Substitutions in a minibinder for a Salix pectinesterase inhibitor domain-containing protein

The starting design is a 76-residue minibinder that lays two helices against a helical face of its target, a pectinesterase inhibitor domain-containing protein from Salix. All structures and outcomes here are computed rather than measured, and real binding may differ.

Target sequence: MAKPIILLLAALSILYTASPANAATTSSPSSSAIDFIEASCSATLYPALCVQSLSRYATSIQRNRSQLIQTAFSVSLDEAKSTKTMFANKLNGVKPRGMAVVKDCLEQIDDAVDQLRESIEELKNIGQAKGIGQDLRFHISNAQTWTSAALTDLSTCTDAVAGEASDGGLETSVRARVDGVAQVTSNALALLNKFGTEL

Starting design: GLENLTPRQRRRRSQARAIIAQQVGNFREYAASGASEGKVRLHRSELLDQVARIFKRHEVADGAEVLAAARAIAEQ

Co-folded model of the target and the binder:
């Protein structure tokens, strides 16, 4: 019993760090919703990004697989649209040498935006009870087709820009942004693929 | 003509063909799955509308080959 005070302080530290009050200070959506997002995201190629991009929607997602997938596609669409806007703003300052590559990427991103909209339309009713069976598989397959096309467009853009890249230039910034869009789109597709295999 | 397509135009035509081929395949699977004739007719009409939008969106100068294939399959 030479160090009873140390054991008490250590026990209090453990209780303090694990207390419900410390967990409650995050004020995040229910831990059940966050756990569901984390578990679902483990199936993606970019699980950390998947959790980061979806956790802010945990309240609307809850533990609903259909809402998770639809939200992931909405995130992908929003990132593609934001990146398209960024390219438009960057064209105003682009030297003639870089203009053709960035303009071609803008067209690729525009195509990807349209294709992601088509996926979202196919998936709009996947959460309804009567969406089970043959119709559900049909719409999932169609959405997978559109999403794969979007990923191809995004990859074509990043490959073209990488061929023209300079250290710290506009092309490097464009590549980083489009890579981010491709990663959240890949995650959305992975969530959809897993849902499709479980039918 | 087709020999004078830019790399961009060639890429967009190739993508349009790939999308249409896959959507036609998806519809074939659906039609073979035992779905009702009314649902098959509805999705056939939707496929034809999709093909028209893909052709227009991708500015395919010669999409007749792909469109003819989609129509023939959709009319089964």
């Amino acid at each position: 019993m030479a160090k009873p005070i140390i054991l008490l302080l250590a026990a209090l530290s453990i209780l303090y760090t694990a207390s419900p009050a410390n967990a409650a200070t995050t004020s995040s959506p229910s831990s059940s919703a966050i756990d569901f997002i984390e578990a679902s995201c483990s199936a993606t190629l970019y699980p950390a990004l998947c959790v980061q991009s979806l956790s802010r929607y945990a309240t609307s997602i809850q533990r609903n697989r259909s809402q998770l997938i639809q939200t992931a596609f909405s995130v992908s669409l929003d990132e593609a649209k934001s990146t398209k806007t960024m390219f438009a703003n960057k064209l105003n300052g682009v030297k003639p040498r870089g203009m053709a590559v960035v303009k071609d990427c803008l067209e690729q991103i525009d195509d990807a935006v349209d294709q992601l909209r088509e996926s979202i339309e196919e998936l709009k009713n996947i959460g309804q009870a009567k969406g089970i069976g043959q119709d559900l598989r049909f719409h999932i397959s169609n959405a997978q087709t559109w999403t794969s096309a979007a990923l191809t467009d995004l990859s074509t853009c990043t490959d073209a820009v990488a061929g023209e890249a300079s250290d710290g230039g506009l092309e490097t910034s464009v590549r980083a942004r489009v890579d981010g869009v491709a990663q959240v789109t890949s995650n959305a597709l992975a969530l959809l693929n897993k849902f499709g295999t479980e039918l | 003509g087709l020999e004078n397509l830019t790399p961009r135009q060639r890429r967009r035509r190739s993508q349009a063909r790939a999308i249409i081929a896959q959507q036609v395949g998806n519809f074939r699977e659906y039609a073979a799955s035992g779905a009702s004739e009314g649902k098959v007719r509805l999705h056939r009409s939707e496929l034809l509308d999709q093909v028209a939008r893909i052709f227009k969106r991708h500015e395919v100068a010669d999409g007749a080959e792909v469109l003819a294939a989609a129509r023939a399959i959709a009319e089964q």

Residues belong to the binder unless identified as the target's. On helix 1, R8, R11 and R12 form salt bridges with target E107, D104 and D111, respectively. Farther along, I19 rests against target W146 and A149, N26 hydrogen-bonds to target S141, N142 and T145, and Y30 lies against target Q134, D135 and F138. From helix 2, H43 meets target F138 and I54 meets target W146, while K39, R53 and R57 pair with acidic side chains. Each variant is made from the template, meaning the best design so far, and is compared with it.

1. Does the R8H/Y30V variant lose affinity for the target? Prediction: Yes, a great deal, and the starting design remains the template. H8 replaces the salt bridge to target E107 with hydrogen bonds to target E107 and Q108. V30 still touches target F138 but gives up the tyrosine's contacts with target Q134 and D135. Either substitution, or both, could be responsible.

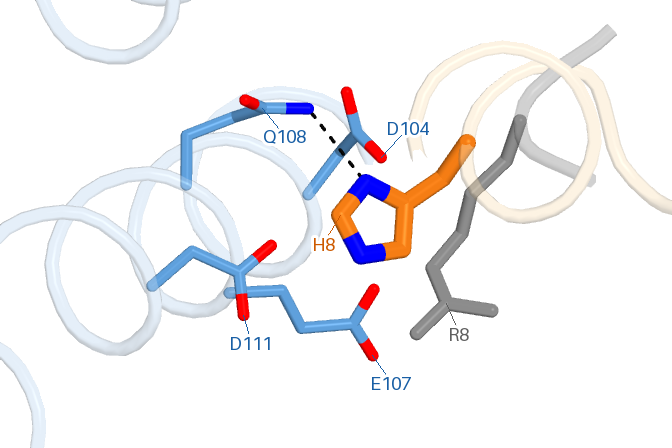
R8H is shown with the old side chain in gray, the new one in orange, and target D104, E107, Q108 and D111 in blue. Dashes in these pictures mark polar contacts in a single prediction; some don't hold up in repeat predictions, and the text doesn't count them.

2. Could R17L cost the binder some of its grip on the target? Prediction: No, the grip tightens greatly, and this variant becomes the template. Neither side chain at this helix 1 position makes lasting contact with the target. Elsewhere, R11 and R12 gain salt bridges to target E107, while a few contacts disappear, including the bridge from R57 to target E118. The benefit is presumably indirect, perhaps because leucine steadies the helix or changes how it sits.

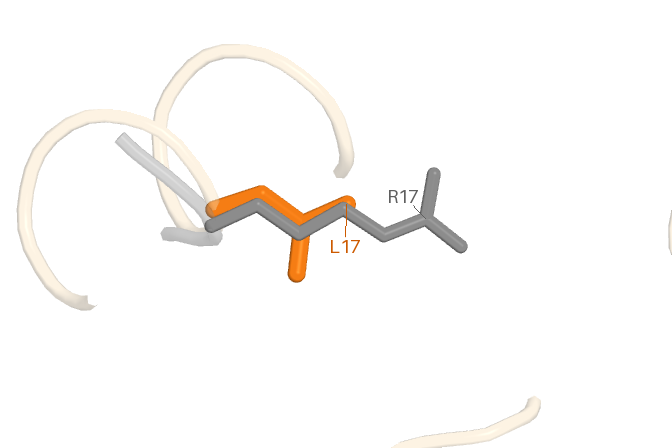
R17L is shown with no target residue near enough to draw.

3. Would the N26R variant bind the target less well than the template? Prediction: Yes, less well, so N26 stays. The asparagine fits against target F138 and S141, hydrogen-bonding to the target's S141 backbone, N142 and T145. Arginine keeps only the packing with target S141 and the bond to target T145, and nearby Q23 loses touch with target N142. A long, charged side chain may fit poorly in this close, polar spot.

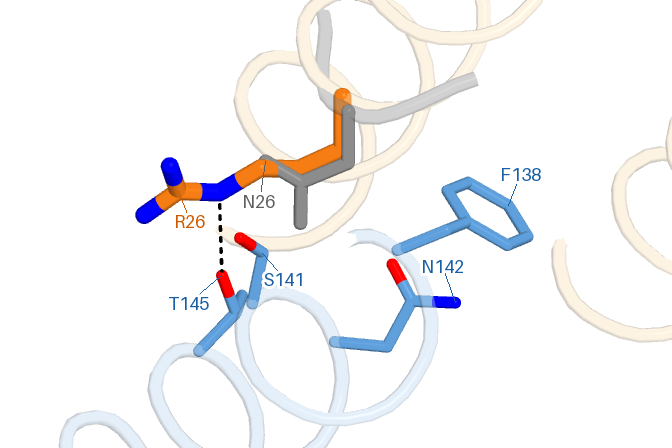
N26R is shown with target F138, S141, N142 and T145.

4. Is R57W something I'd regret ordering, binding-wise? Prediction: Probably; binding gets worse, and the template is unchanged. In the template, R57 on helix 2 forms salt bridges with target D110 and D111 and a hydrogen bond to the target's D110 backbone. Tryptophan still leans on target D114 and hydrogen-bonds to target D111, but it has no charge to pair. A bulky neutral ring seems less suited to this acidic patch.

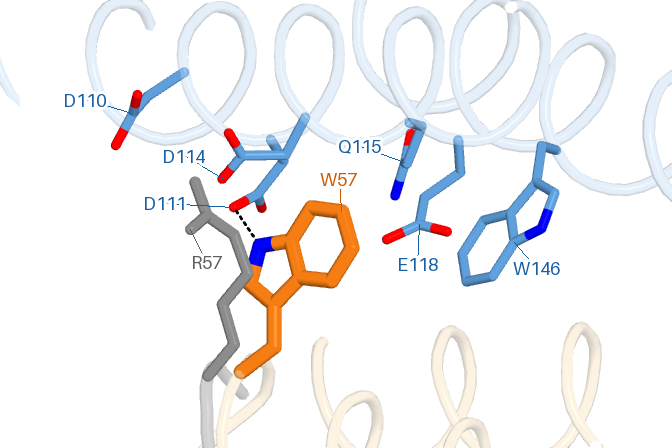
R57W is shown with target D110, D111, D114, Q115, E118 and W146.

5. Can you tell me if H58Y compromises binding? Prediction: No, binding is about the same, and the template keeps H58. The histidine, on helix 2, only grazes target D111, whereas tyrosine hydrogen-bonds to target Q115. Q50 also gains contact with target W146, but R53 loses its salt bridge to target E118. The gains and the loss may cancel.

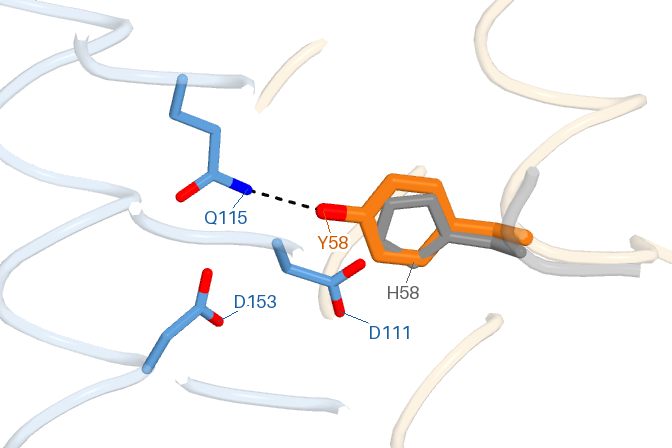
H58Y is shown with target D111, Q115 and D153.

6. Is the Y30L variant expected to bind the target more strongly? Prediction: No, it appears to bind far more weakly, so Y30 stays. Leucine touches only target Q134, losing the packing against target D135 and F138 and the hydrogen bond to the aspartate. The binder shifts, and both R8 and R12 lose their salt bridges to target E107, with R8 turning to target D110 and D111. This suggests that the flat ring at position 30 helps seat the whole helix in a way that leucine cannot.

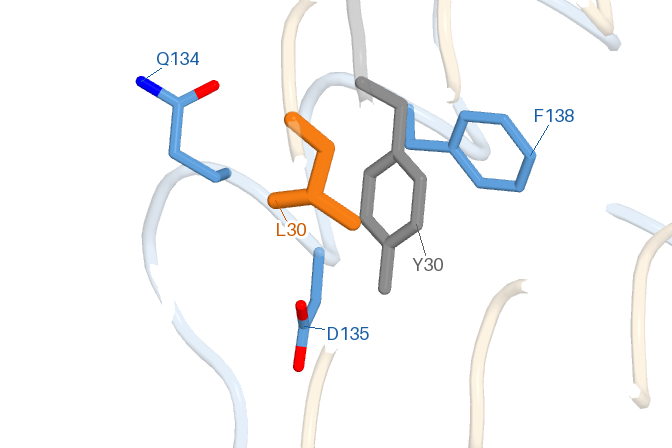
Y30L is shown with target Q134, D135 and F138.

7. Does the Q15R/R57F variant lose affinity for the target? Prediction: Yes, much is lost, and neither substitution is kept. Position 15 on helix 1 trades a hydrogen bond to target Q108 for a salt bridge to target D153. F57 retains contact with target D114 but none of the arginine's polar bonds, and R11 and R12 lose their bridges to target E107. The new charge pair apparently cannot offset these losses, though the effects of the two substitutions cannot be separated.

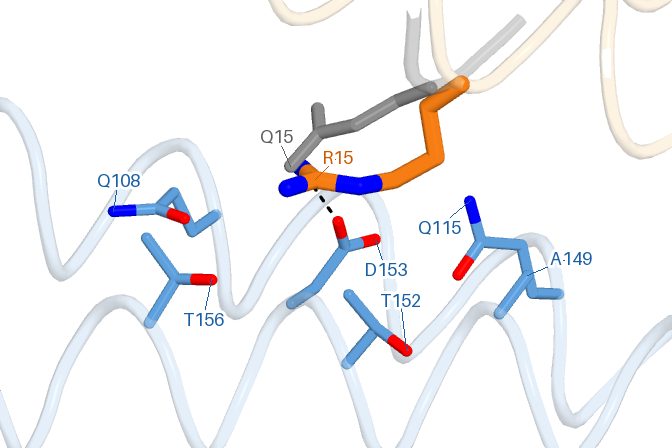
Q15R is shown with target Q108, Q115, A149, T152, D153 and T156.

8. Could R8A with R57E cost the binder some of its grip? Prediction: Yes, the grip loosens, and the template stands. A8 gives up the salt bridge to target E107 and merely brushes target D104. E57 loses the bridges to target D110 and D111 and puts a negative charge near target D114. The links from R11 to target E107 and from Q15 to target Q108 also disappear. Losing polar contacts on both helices at once may be the cause.

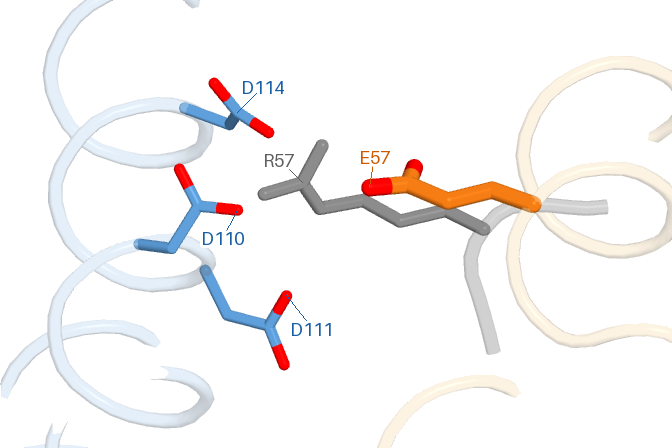
R57E is shown with target D110, D111 and D114.

9. Would the Q50T/F55L variant bind less well than the template? Prediction: No, it would bind better, and both substitutions join R17L in the template. On helix 2, Q50 only skims target E118, E122 and W146, while the shorter threonine settles against that tryptophan. Position 55 has no consistent target contact before or after. Closer packing by T50 is a plausible reason, but L55 could also contribute through the binder's own fold.

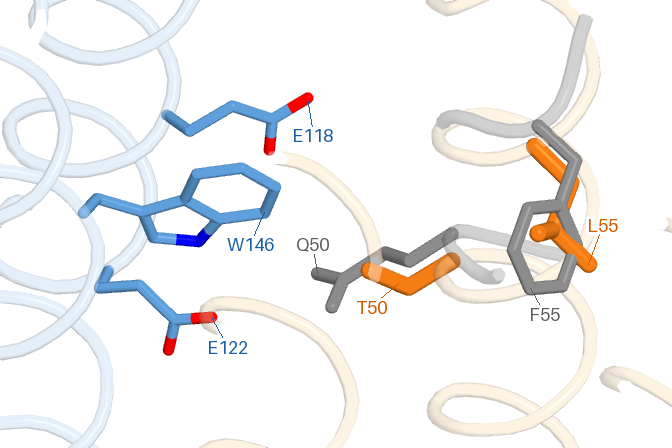
Q50T and F55L are shown with target E118, E122 and W146.

10. Is Q23N/A35H a variant I'd regret ordering? Prediction: Not really; binding is essentially unchanged, and so is the template. Shortening the side chain at position 23 on helix 1 turns packing against target T145 into glancing contact with target N142, T145 and W146. In the loop, H35 rests on target Q134, which alanine hardly reaches. A small gain may balance a small loss.

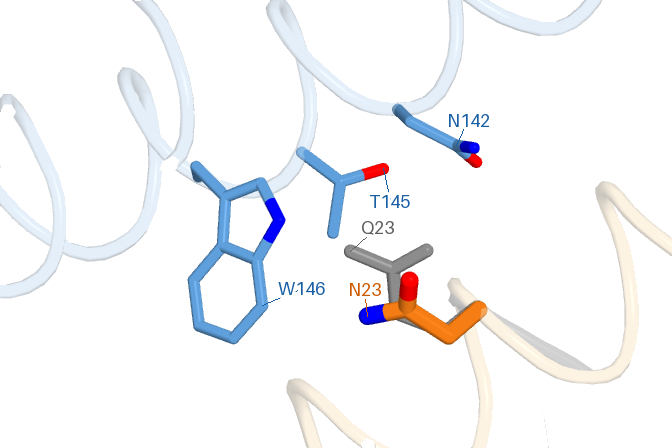
Q23N is shown with target N142, T145 and W146.

11. Can you tell me if F27W with S33H compromises binding? Prediction: No, binding is intact, though without a clear gain neither is kept. Both sit on helix 1. Either ring at position 27 makes only marginal contact with target F138, and position 33 exchanges packing against target Q134 for a backbone hydrogen bond to it. The larger side chains seem to add little interface.

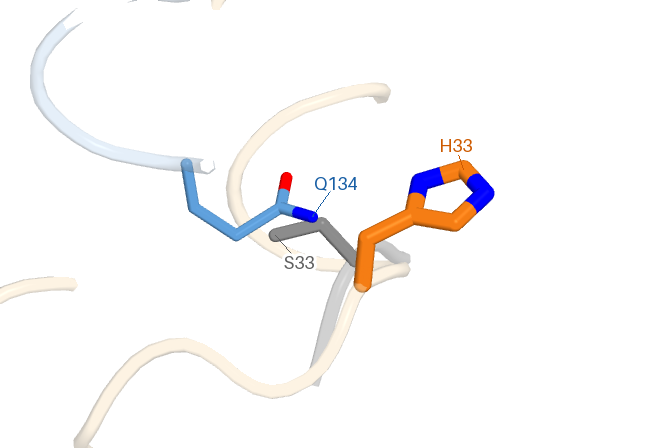
S33H is shown with target Q134.

12. Is the N26T variant expected to bind more strongly? Prediction: No, it appears comparable, and N26 stays. Threonine preserves the packing against target F138 and S141 and hydrogen-bonds to the serine. The bonds to target N142 and T145 go, while Q23 gains contact with target W146. Set beside N26R, this suggests that a compact polar fit matters more than keeping every hydrogen bond.

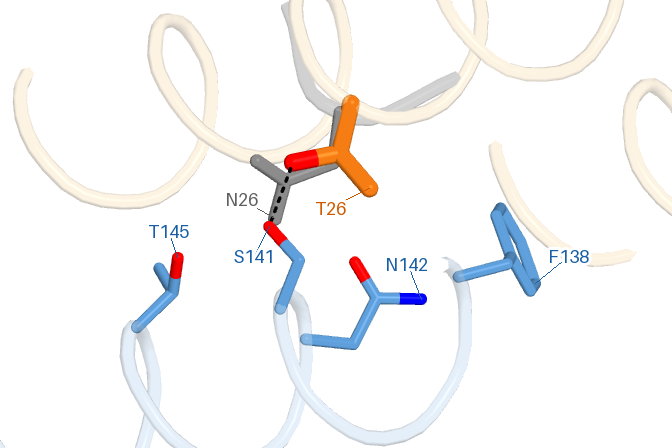
N26T is shown with target F138, S141, N142 and T145.

13. Does the R11K/T50W variant lose affinity for the target? Prediction: Yes, affinity is lost, and the variant is set aside. R11 has only faint contacts in this template, whereas K11 forms a salt bridge with target D104. W50 lies against target W146, as threonine does. These contacts do not explain the decline, and neither substitution can be singled out.

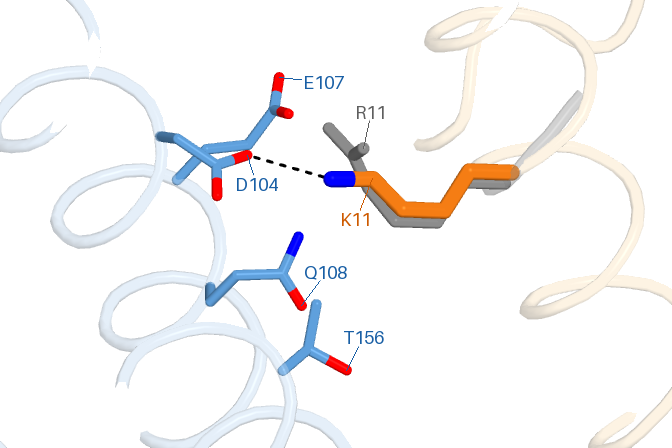
R11K is shown with target D104, E107, Q108 and T156.

14. Could R8H with R57E cost the binder some of its grip? Prediction: No, the grip stays about as before, and the template keeps both arginines. H8 holds target E107 through a hydrogen bond in place of a salt bridge. E57 loses the bridges to target D110, D111 and D114 and sits near the like charge of the last, while R11 gains a bridge to target D104. The contacts of H8 and R11 may explain the contrast with R8A/R57E, but the template also differs.

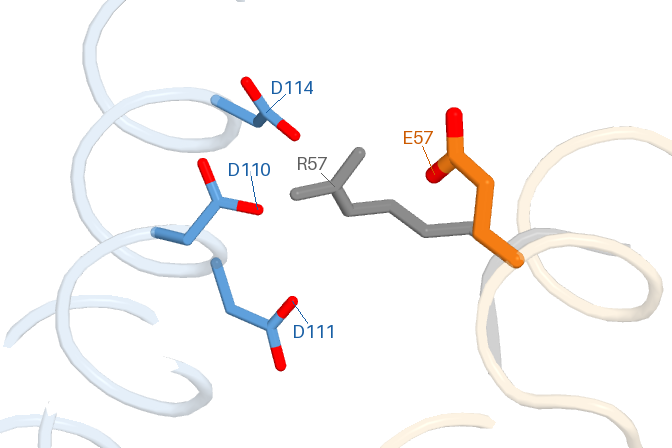
R57E is shown beside target D110, D111 and D114.

15. Would the Y30H/S33Y variant bind less well than the template? Prediction: No, about as well, and the template is unchanged. H30 loses the tyrosine's contacts with target Q134 and D135 but stays against target F138, and Y33 only grazes target Q134. The hydrogen bond to target D135 therefore looks dispensable here. Since valine also touches target F138 in a variant that fares much worse, an aromatic ring may be what counts, although both variants carry a second substitution.

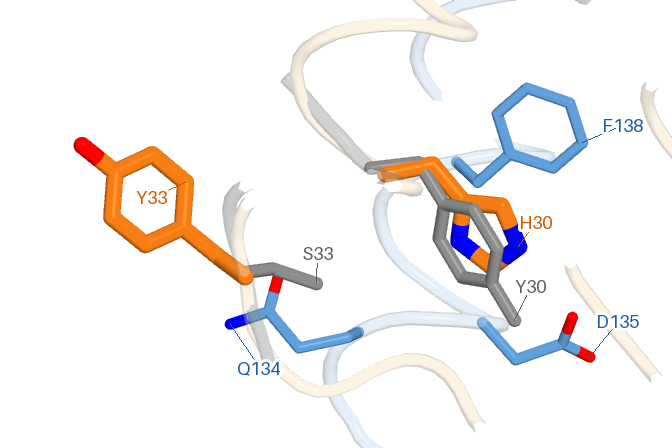
Y30H and S33Y are shown with target Q134, D135 and F138.

16. Would I regret ordering Q22F/Y30K, binding-wise? Prediction: Probably; binding gets far worse, and neither substitution is kept. The binder takes up a different position on the target. F22 on helix 1 loses the glutamine's packing against target T145 and only skims target F138 and N142. K30 forms a salt bridge with target D135 but no longer lies against target Q134 or F138. This fits a preference for a ring at position 30, though Q22F may share the blame.

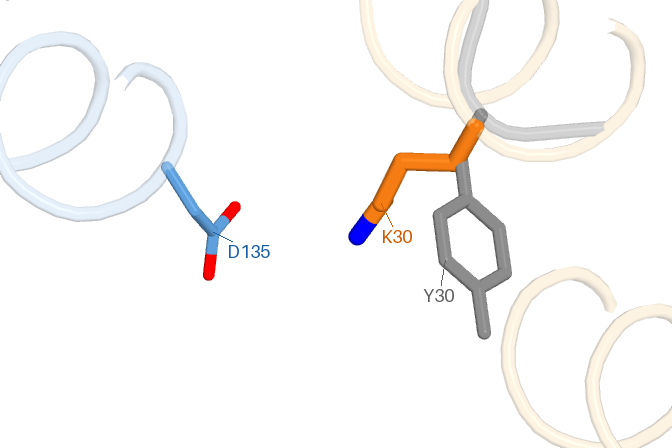
Y30K is shown with target D135, with the old binder superimposed on the new pose.

17. Can you tell me if R11F with Q23L compromises binding? Prediction: No, binding holds at about the same level, and the template stays. F11 rests against target T156, which the arginine scarcely contacts. L23 extends the glutamine's packing from target T145 to target N142 and W146 as well. Both helix 1 positions seem to accept hydrophobic side chains, but the added contact brings no clear benefit.

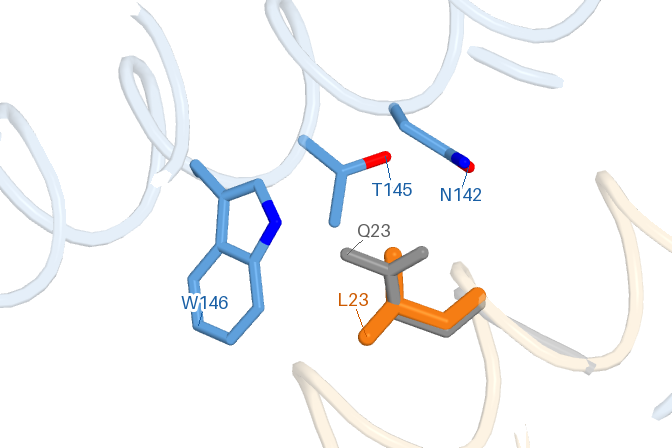
Q23L is shown with target N142, T145 and W146, with the old binder superimposed on the new pose.

The best design overall is variant 9, which carries R17L, Q50T and F55L and is predicted to bind far better than the starting design.

Final design: GLENLTPRQRRRRSQALAIIAQQVGNFREYAASGASEGKVRLHRSELLDTVARILKRHEVADGAEVLAAARAIAEQ

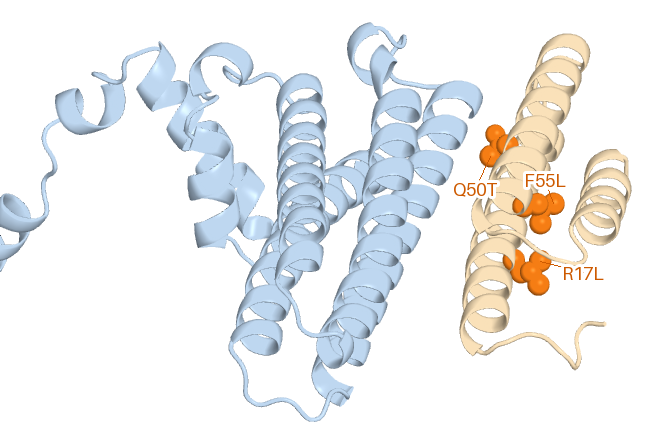
The final complex is shown with the target in pale blue, the binder in pale orange, and the side chains changed by R17L, Q50T and F55L as orange spheres.

For this target, the predictions favor a binder that covers the target's F138 and W146 and meets its acidic residues with positive charge. The clearest preference is for an aromatic ring at position 30 against target F138, with tyrosine retained and histidine tolerated alongside S33Y. Position 26 suits a compact polar side chain, asparagine or threonine, beside target S141. I19, T50 and I54 cover target W146, while Q22 and Q23 rest on target T145. Arginines at 8, 12, 53 and 57 pair with the target's acidic stretch from E107 to E118, although not every bridge appears essential. Away from the interface, leucine is strongly favored over arginine at 17, and L55 is favored in combination with T50.

The predictions argue against leucine at 30, arginine at 26 and tryptophan at 57, each tested alone. Valine or lysine at 30 and phenylalanine at 57 are suspect too, though seen only with other substitutions, and the pairs R8A/R57E and R11K/T50W are disfavored. Preserving the ring at 30 and the close fit at 26 appears to matter more for predicted binding than adding contacts around them.